The starting design, an 89-residue minibinder, sat along an exposed strand edge of UPF0237 protein HMPREF1085_01304, with its first helix lying against a neighbouring target helix. All structures and effects on binding described here were computed, not measured.

Target sequence: MNKAIITVVGKDRVGIIAGVCTYLAENQINILDITQTIVKGFFNMMMVVDVENITKSFGEVAQELEQVGEEIGVSVKIQREEIFLKMHRI

Starting design: SNNSKDQSVKITLTEVNGIPVLKVKVKTNRPKLFQIIIGALADAVNAGRSVKKMREIVKKYQDFFDEVIENPDMTDEEVLELYEEYMSQ

Structure prediction before any mutation:
Amino acid sequence: MNKAIITVVGKDRVGIIAGVCTYLAENQINILDITQTIVKGFFNMMMVVDVENITKSFGEVAQELEQVGEEIGVSVKIQREEIFLKMHRI
Amino acid sequence: SNNSKDQSVKITLTEVNGIPVLKVKVKTNRPKLFQIIIGALADAVNAGRSVKKMREIVKKYQDFFDEVIENPDMTDEEVLELYEEYMSQ
Repeated sequence: MNKAIITVVGKDRVGIIAGVCTYLAENQINILDITQTIVKGFFNMMMVVDVENITKSFGEVAQELEQVGEEIGVSVKIQREEIFLKMHRI
Repeated sequence: SNNSKDQSVKITLTEVNGIPVLKVKVKTNRPKLFQIIIGALADAVNAGRSVKKMREIVKKYQDFFDEVIENPDMTDEEVLELYEEYMSQ
């Protein structure tokens, strides 16, 4: 399992979930957890995903997700979970 | 039969300071369930400011997912038939 965190933030509109999740399905990215809310008309979603089966580089996935976000009008970012964990002292 | 014994789908709606929060925790290898989870999220989000409607949508989908998970031998065609039955109510 190779976990990454996707963050989706922007003005709420139809098609955000469908656009992001279609990309994930087409690129063999499995969803593990979702937290989603709308605050004062702003869509907020955080996803934990498994990127073990992607066939292109993580950087290409990150760039393509940003492009999906631009087409929809929201910010879509992806970061490897391991980078988050390394920021913690244990 | 089906090797889906470790599958789970849990959708919850909570409120934090009066703001509705949807959470989904999913473990499945069935593409059909992923498609339906995406639809469930879209339906709940599109309920807008109606927390009551969001709660009704979440409950209906959770009951559907619970039935699918409890019947792992169900084919994708049978899952779709069950889905249409739940959503026609």

The binder's second strand paired with the target through backbone hydrogen bonds, from binder L22, V24 and V26 to target Q36, I34 and L32, respectively. Beside this pairing, binder helix residues F34, I38, L41 and V45 covered a largely hydrophobic patch formed by target I17, C21, I31 and I34. Each variant was compared with its parent, the best design up to that point.

L41I, in the binder helix, was predicted to diminish binding. The leucine had reached target I17 and I34, whereas the isoleucine variant could not be placed reliably. Branching closer to the backbone may have spoiled the fit.

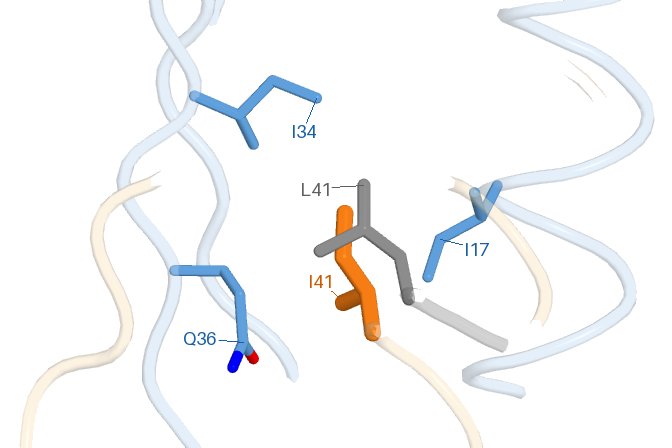
L41I near target I17, I34 and Q36, with the old side chain gray, the new one orange and target residues blue. These views use one predicted model apiece and draw its polar contacts as dashes; some don't hold up in repeat predictions, and the text doesn't count them.

I38M, one turn earlier, also diminished predicted binding. Binder I38 had rested against target C21, and with methionine the docking became uncertain. Perhaps a flexible chain was a poor substitute for a compact one.

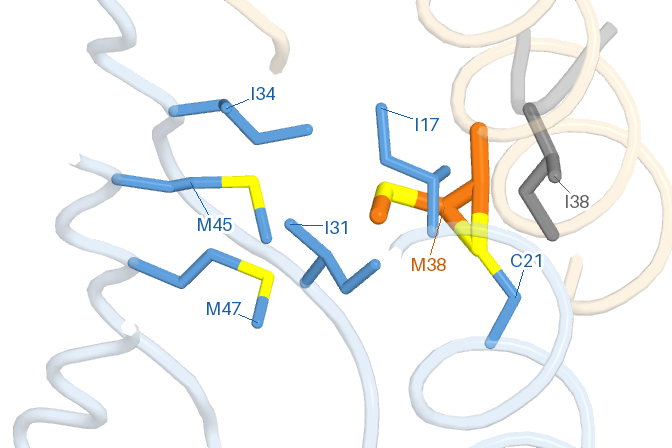
I38M among target I17, C21, I31, I34, M45 and M47.

Binding was predicted to diminish with I19L. This residue on the binder's pairing strand had touched target V39, and the variant had no dependable binding mode, suggesting that hydrophobicity alone was not enough.

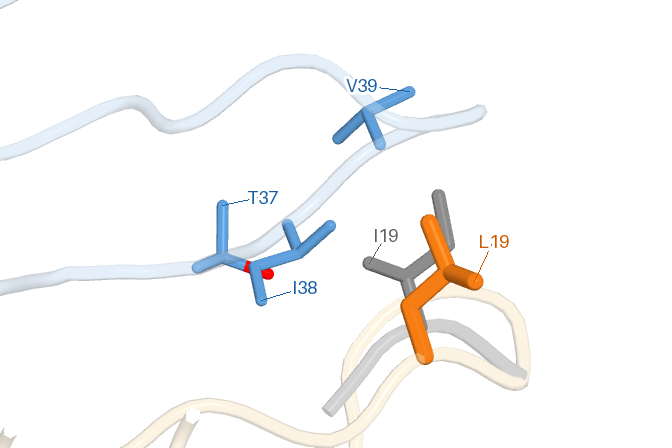
I19L beside target T37, I38 and V39.

The charge reversal K25E was predicted to diminish binding. Binder K25 had formed a salt bridge with target D33, so glutamate would be expected to turn attraction into repulsion. No convincing complex emerged.

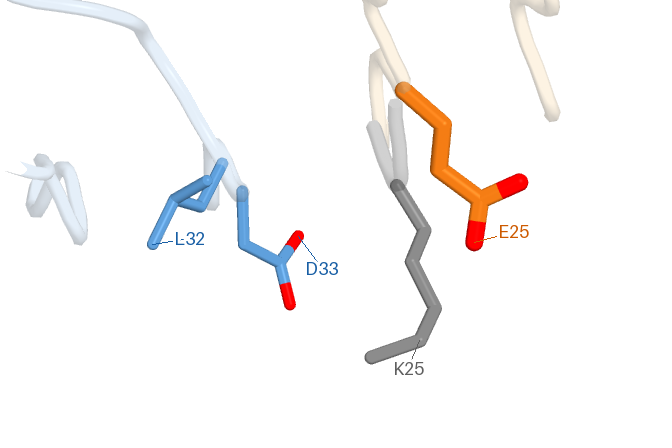
K25E with target L32 and D33.

With V24A, predicted binding diminished. The binder valine had met target I34 through both backbone and side chain. Alanine can make the same hydrogen bond but covers less surface, which may explain why the variant's placement was uncertain.

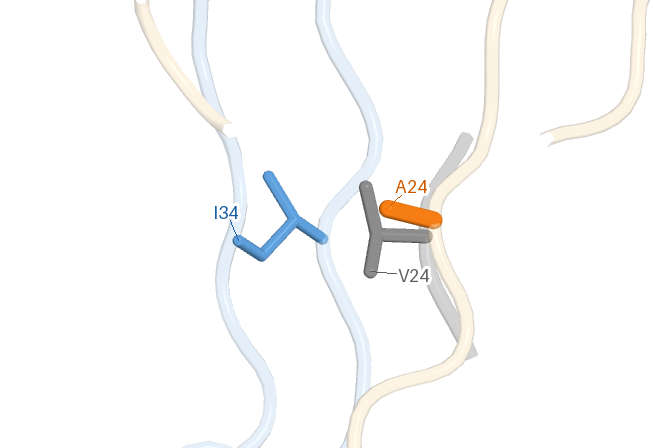
V24A opposite target I34.

I19F was likewise predicted to diminish binding. Binder I19 had leaned on target V39, and phenylalanine, like leucine, left the complex poorly defined. Both replacements lack the beta branching that suits a strand, a plausible common cause.

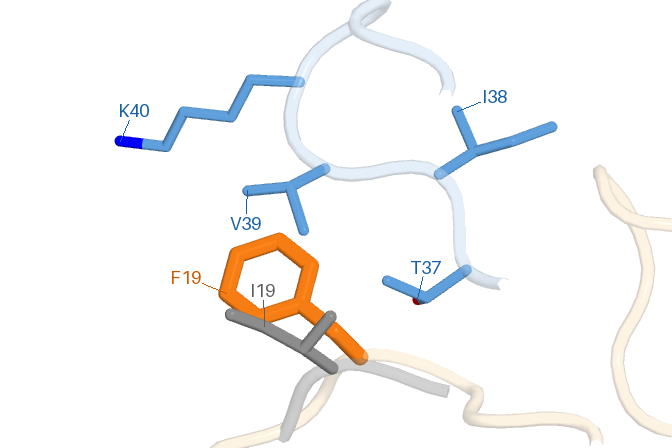
I19F near target T37, I38, V39 and K40.

A42N was predicted to boost binding. Alanine on the binder helix had only grazed target I17, while asparagine made fuller contact, probably by reaching into unused space. This variant became the parent.

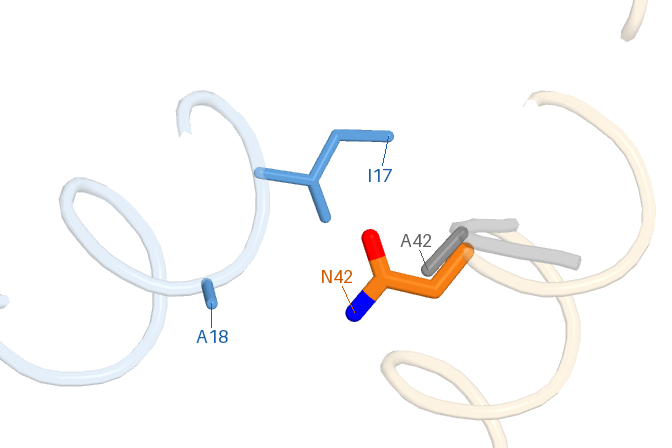
A42N beside target I17 and A18.

V24I boosted predicted binding further and was kept. The binder residue retained its backbone hydrogen bond and side-chain contact with target I34. Given the alanine result, the extra methyl group probably improved hydrophobic coverage while preserving a strand-friendly shape.

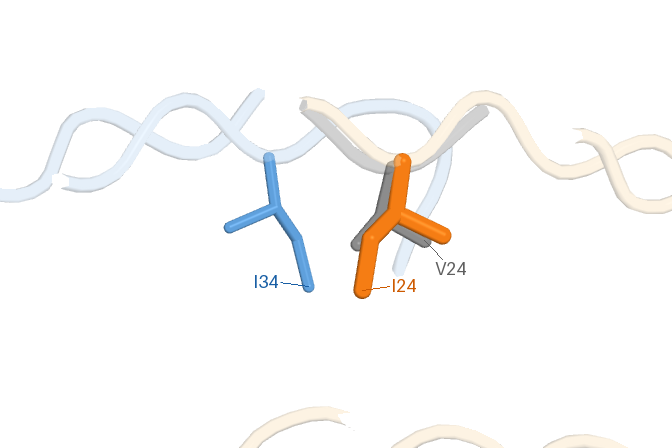
V24I against target I34.

The pair I24F/V45I was predicted to diminish binding sharply. Binder F24 kept the contacts with target I34, and binder I45 added target F43 to valine's partners, target I17 and Q36. These contacts did not explain the loss; crowding was possible, but neither mutation was tested alone.

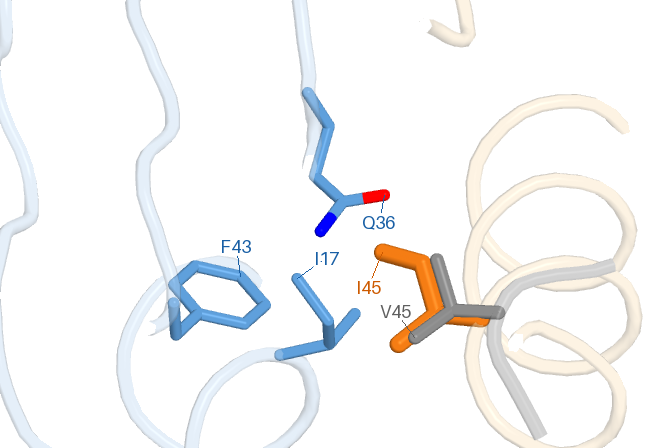
V45I with target I17, Q36 and F43.

E15L/Q35T was predicted to boost binding, and both mutations were carried forward. Neither binder position 15, on the first strand, nor 35, on the helix, touched the target consistently before or after. The contacts therefore offered no explanation and no way to divide the credit.

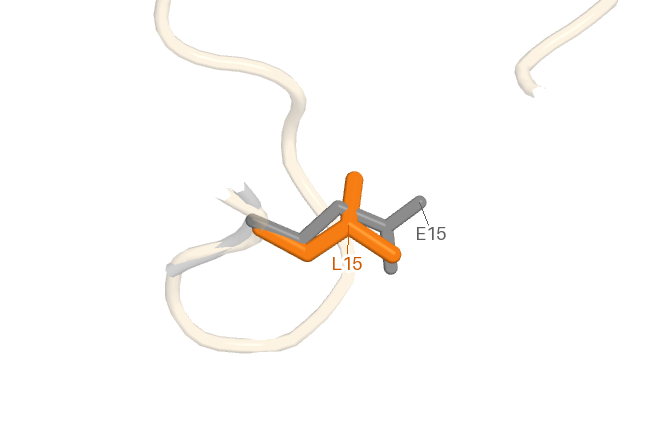
E15L, with no target residue near enough to be drawn.

Predicted binding diminished greatly with V26L/L41Q. Binder V26 had paired with and rested against target L32, while binder L41 had contacted target I17, I34 and Q36. The variant could not be docked with confidence. A polar amide on that hydrophobic patch was a plausible liability, although the strand mutation could equally have contributed.

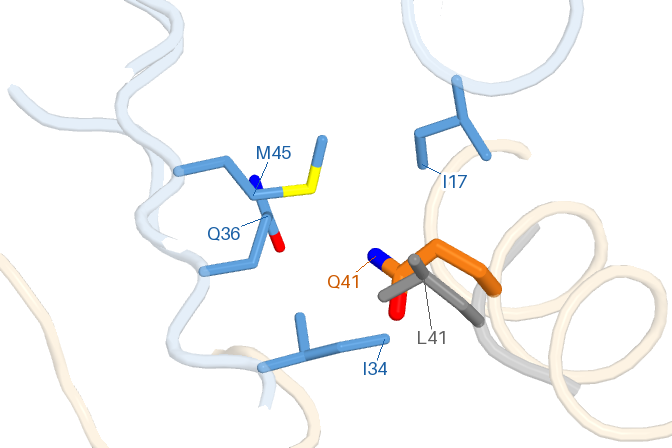
L41Q overlaid on the parent's pose, near target I17, I34, Q36 and M45.

N42L was predicted to boost binding and gave the next parent. In the parent, asparagine made only marginal contact with target I17, whereas leucine engaged target I17, I34 and M45, a setting that suits a nonpolar side chain.

The binder also shifted. Its P31 met target N30, and its T35 now lay against target C21 and A25. In exchange, binder P20 lost its hydrogen bond to target T37, and binder V26 and F34 lost their packing with target L32 and N30, respectively.

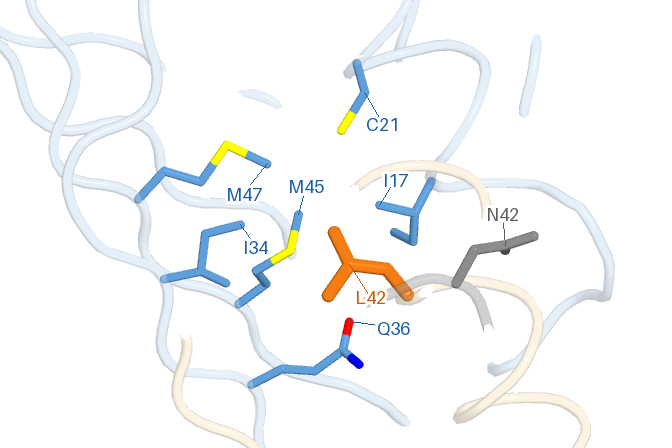
N42L among target I17, C21, I34, Q36, M45 and M47.

Shortening that side chain with L42V diminished predicted binding. Valine kept target I17 but lost target I34 and M45, and the binder moved again, reversing the contact changes that had come with leucine. Leucine's reach apparently supported the shifted arrangement.

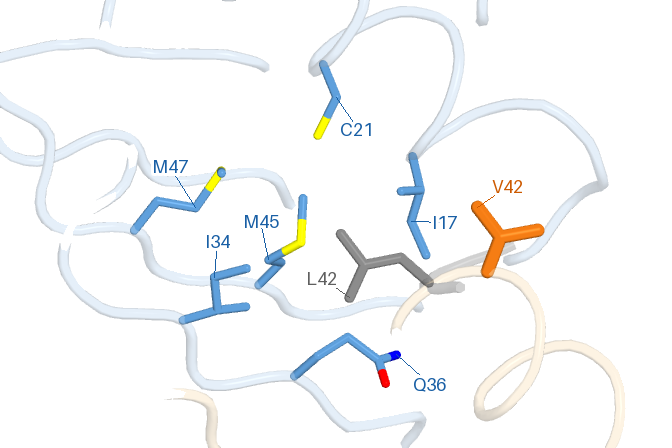
L42V among target I17, C21, I34, Q36, M45 and M47.

L22V/I36Y was predicted to boost binding, and both mutations were retained. Binder position 22 kept its backbone bond to target Q36. On the binder helix, I36 had touched only target A25, while tyrosine also covered target T22 and hydrogen-bonded to target E26. A ring with a polar tip suited this mixed surface, though its contribution was not isolated.

Elsewhere, binder K32 gained a salt bridge to target E26, and binder P20 regained its bond to target T37. Binder D43 lost its contact with target G15 and its hydrogen bonds to the backbone of target I17 and A18.

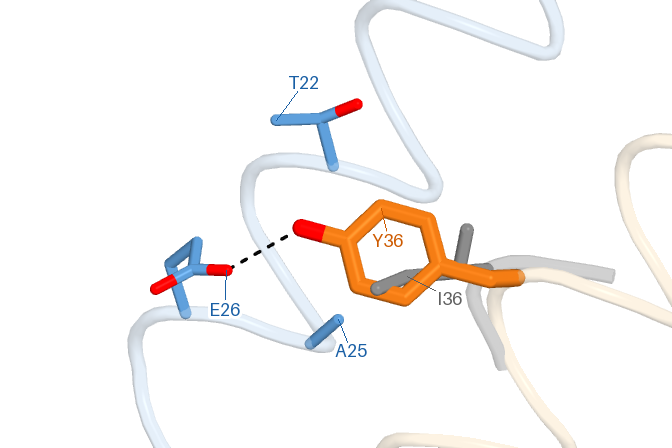
I36Y with target T22, A25 and E26.

V26Y was predicted to diminish binding substantially. The binder tyrosine touched target I31, but the backbone bond to target L32 disappeared. At the strand's other end, binder P20 switched from target T37 to I38, and binder N46 lost contact with target I38. The ring seemed to disturb the pairing well beyond its own position.

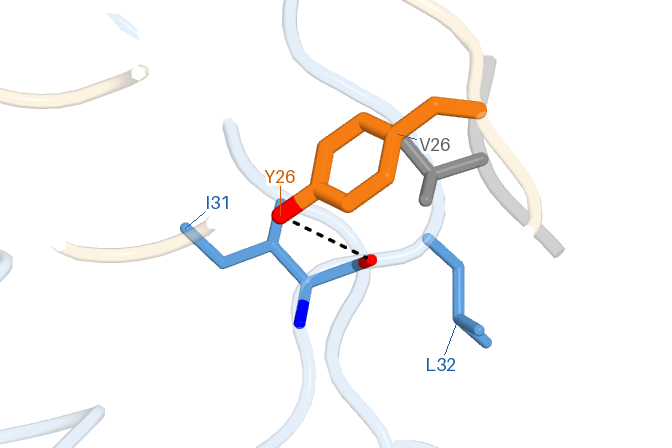
V26Y beside target I31 and L32.

L42F also brought a large drop in predicted binding. Binder L42 had contacted target I17 and I34, but phenylalanine met target V14 instead, and the binder shifted. Despite new contacts from binder F34, I38 and L41, binder P31 left target N30 and binder K32 left target A25 and E26. The ring was probably too bulky for the space leucine filled.

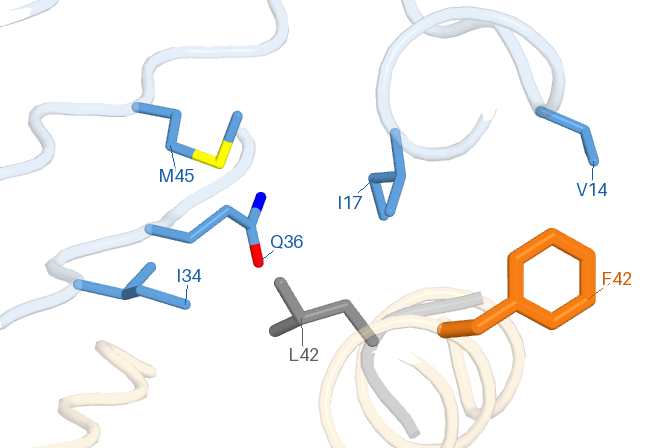
L42F near target V14, I17, I34, Q36 and M45.

For P20Y/V22A, predicted binding was strongly diminished. Binder position 20 traded its hydrogen bond to target T37 for backbone pairing with target I38, while binder A22 kept the bond to target Q36. Binder T35 and D43 gained contacts, so the loss had no clear explanation. Removing proline's rigidity or valine's strand preference could have mattered.

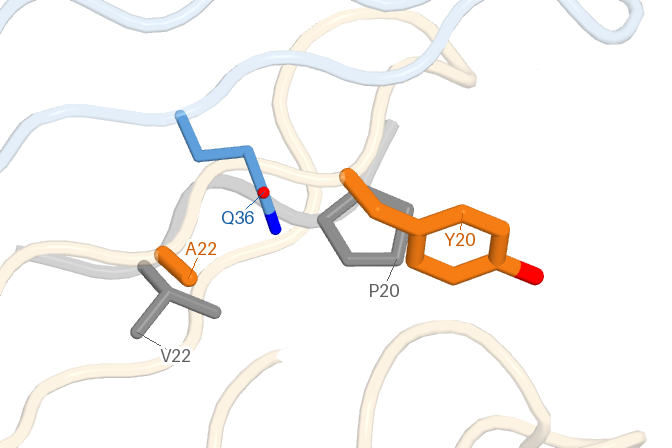
P20Y and V22A with target Q36.

I24F/K32W was predicted to diminish binding severely. Binder F24 again preserved the contacts with target I34. Tryptophan at binder position 32 still touched target A25 but could not replace lysine's salt bridge to target E26, and binder Y36 lost its bond to that glutamate too. Added packing by binder V26 and I38 did not compensate. Either the lost polar contacts or the phenylalanine, now present in two poorly faring pairs, could have been responsible.

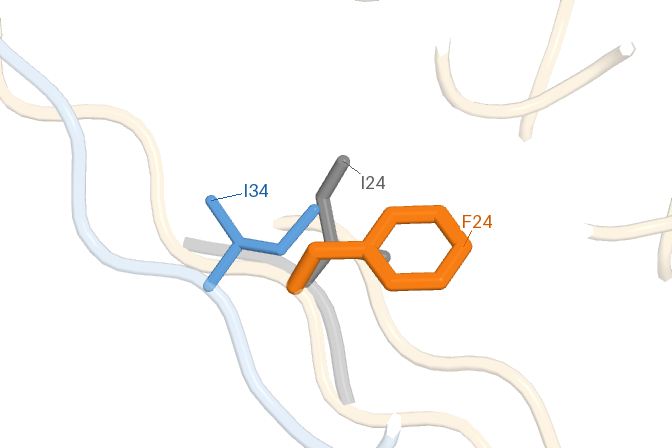
I24F opposite target I34.

D43E left predicted binding essentially unchanged, and the parent was kept. Both acidic residues on the binder helix touched target I17, and the longer glutamate also hydrogen-bonded to the backbone of target A18. Its extra flexibility may have offset that bond.

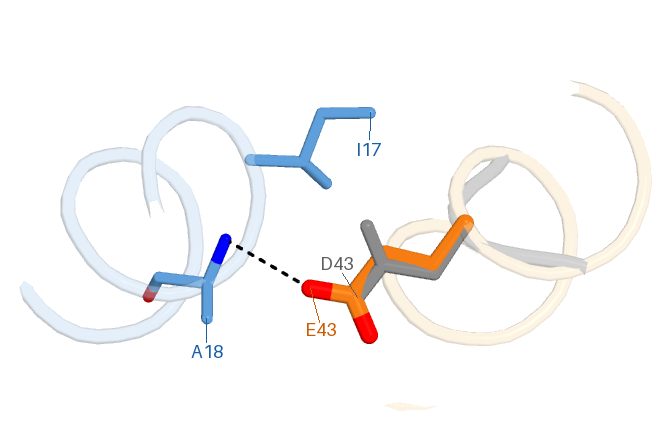
D43E beside target I17 and A18.

The best design overall thus carried E15L/L22V/V24I/Q35T/I36Y/A42L. It had a confidently modelled interface and was predicted to bind far better than the starting design.

Final design: SNNSKDQSVKITLTLVNGIPVVKIKVKTNRPKLFTYIIGALLDAVNAGRSVKKMREIVKKYQDFFDEVIENPDMTDEEVLELYEEYMSQ

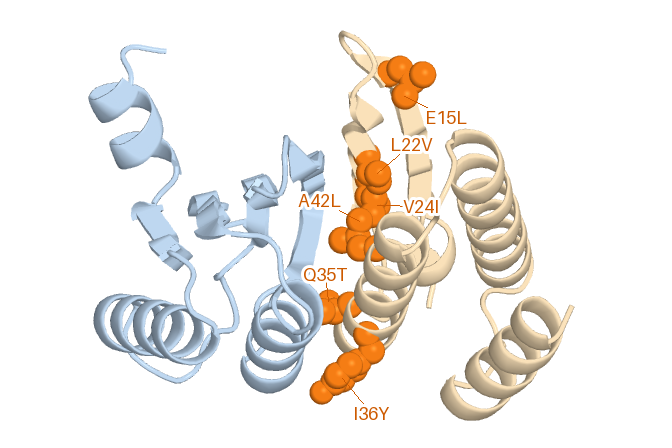
The final complex, with the target pale blue, the binder pale orange and the mutated side chains as orange spheres.

Taken together, the predictions favored a binder strand paired with target L32, I34 and Q36 through binder positions 26, 24 and 22. The preferred side chains along it were mostly beta-branched: isoleucine at 19 against target V39, isoleucine at 24 against target I34, and valine at 26. Lysine at binder position 25 complemented target D33.

On the binder helix, the predictions favored leucine at 42, long enough to reach target I17 and I34 without an aromatic ring's bulk. Binder T35, Y36 and K32 covered the target helix around C21 and A25, the latter two offering a hydroxyl and a positive charge to target E26, although none was tested alone. Binder I38 and L41 were best left alone in the backgrounds tried, while position 43 accepted either acid.

The predictions argued against a negative charge facing target D33, alanine at binder position 24, and aromatic rings at binder positions 19, 26, 42 and probably 24. A close fit appeared to matter more than added bulk or extra contacts.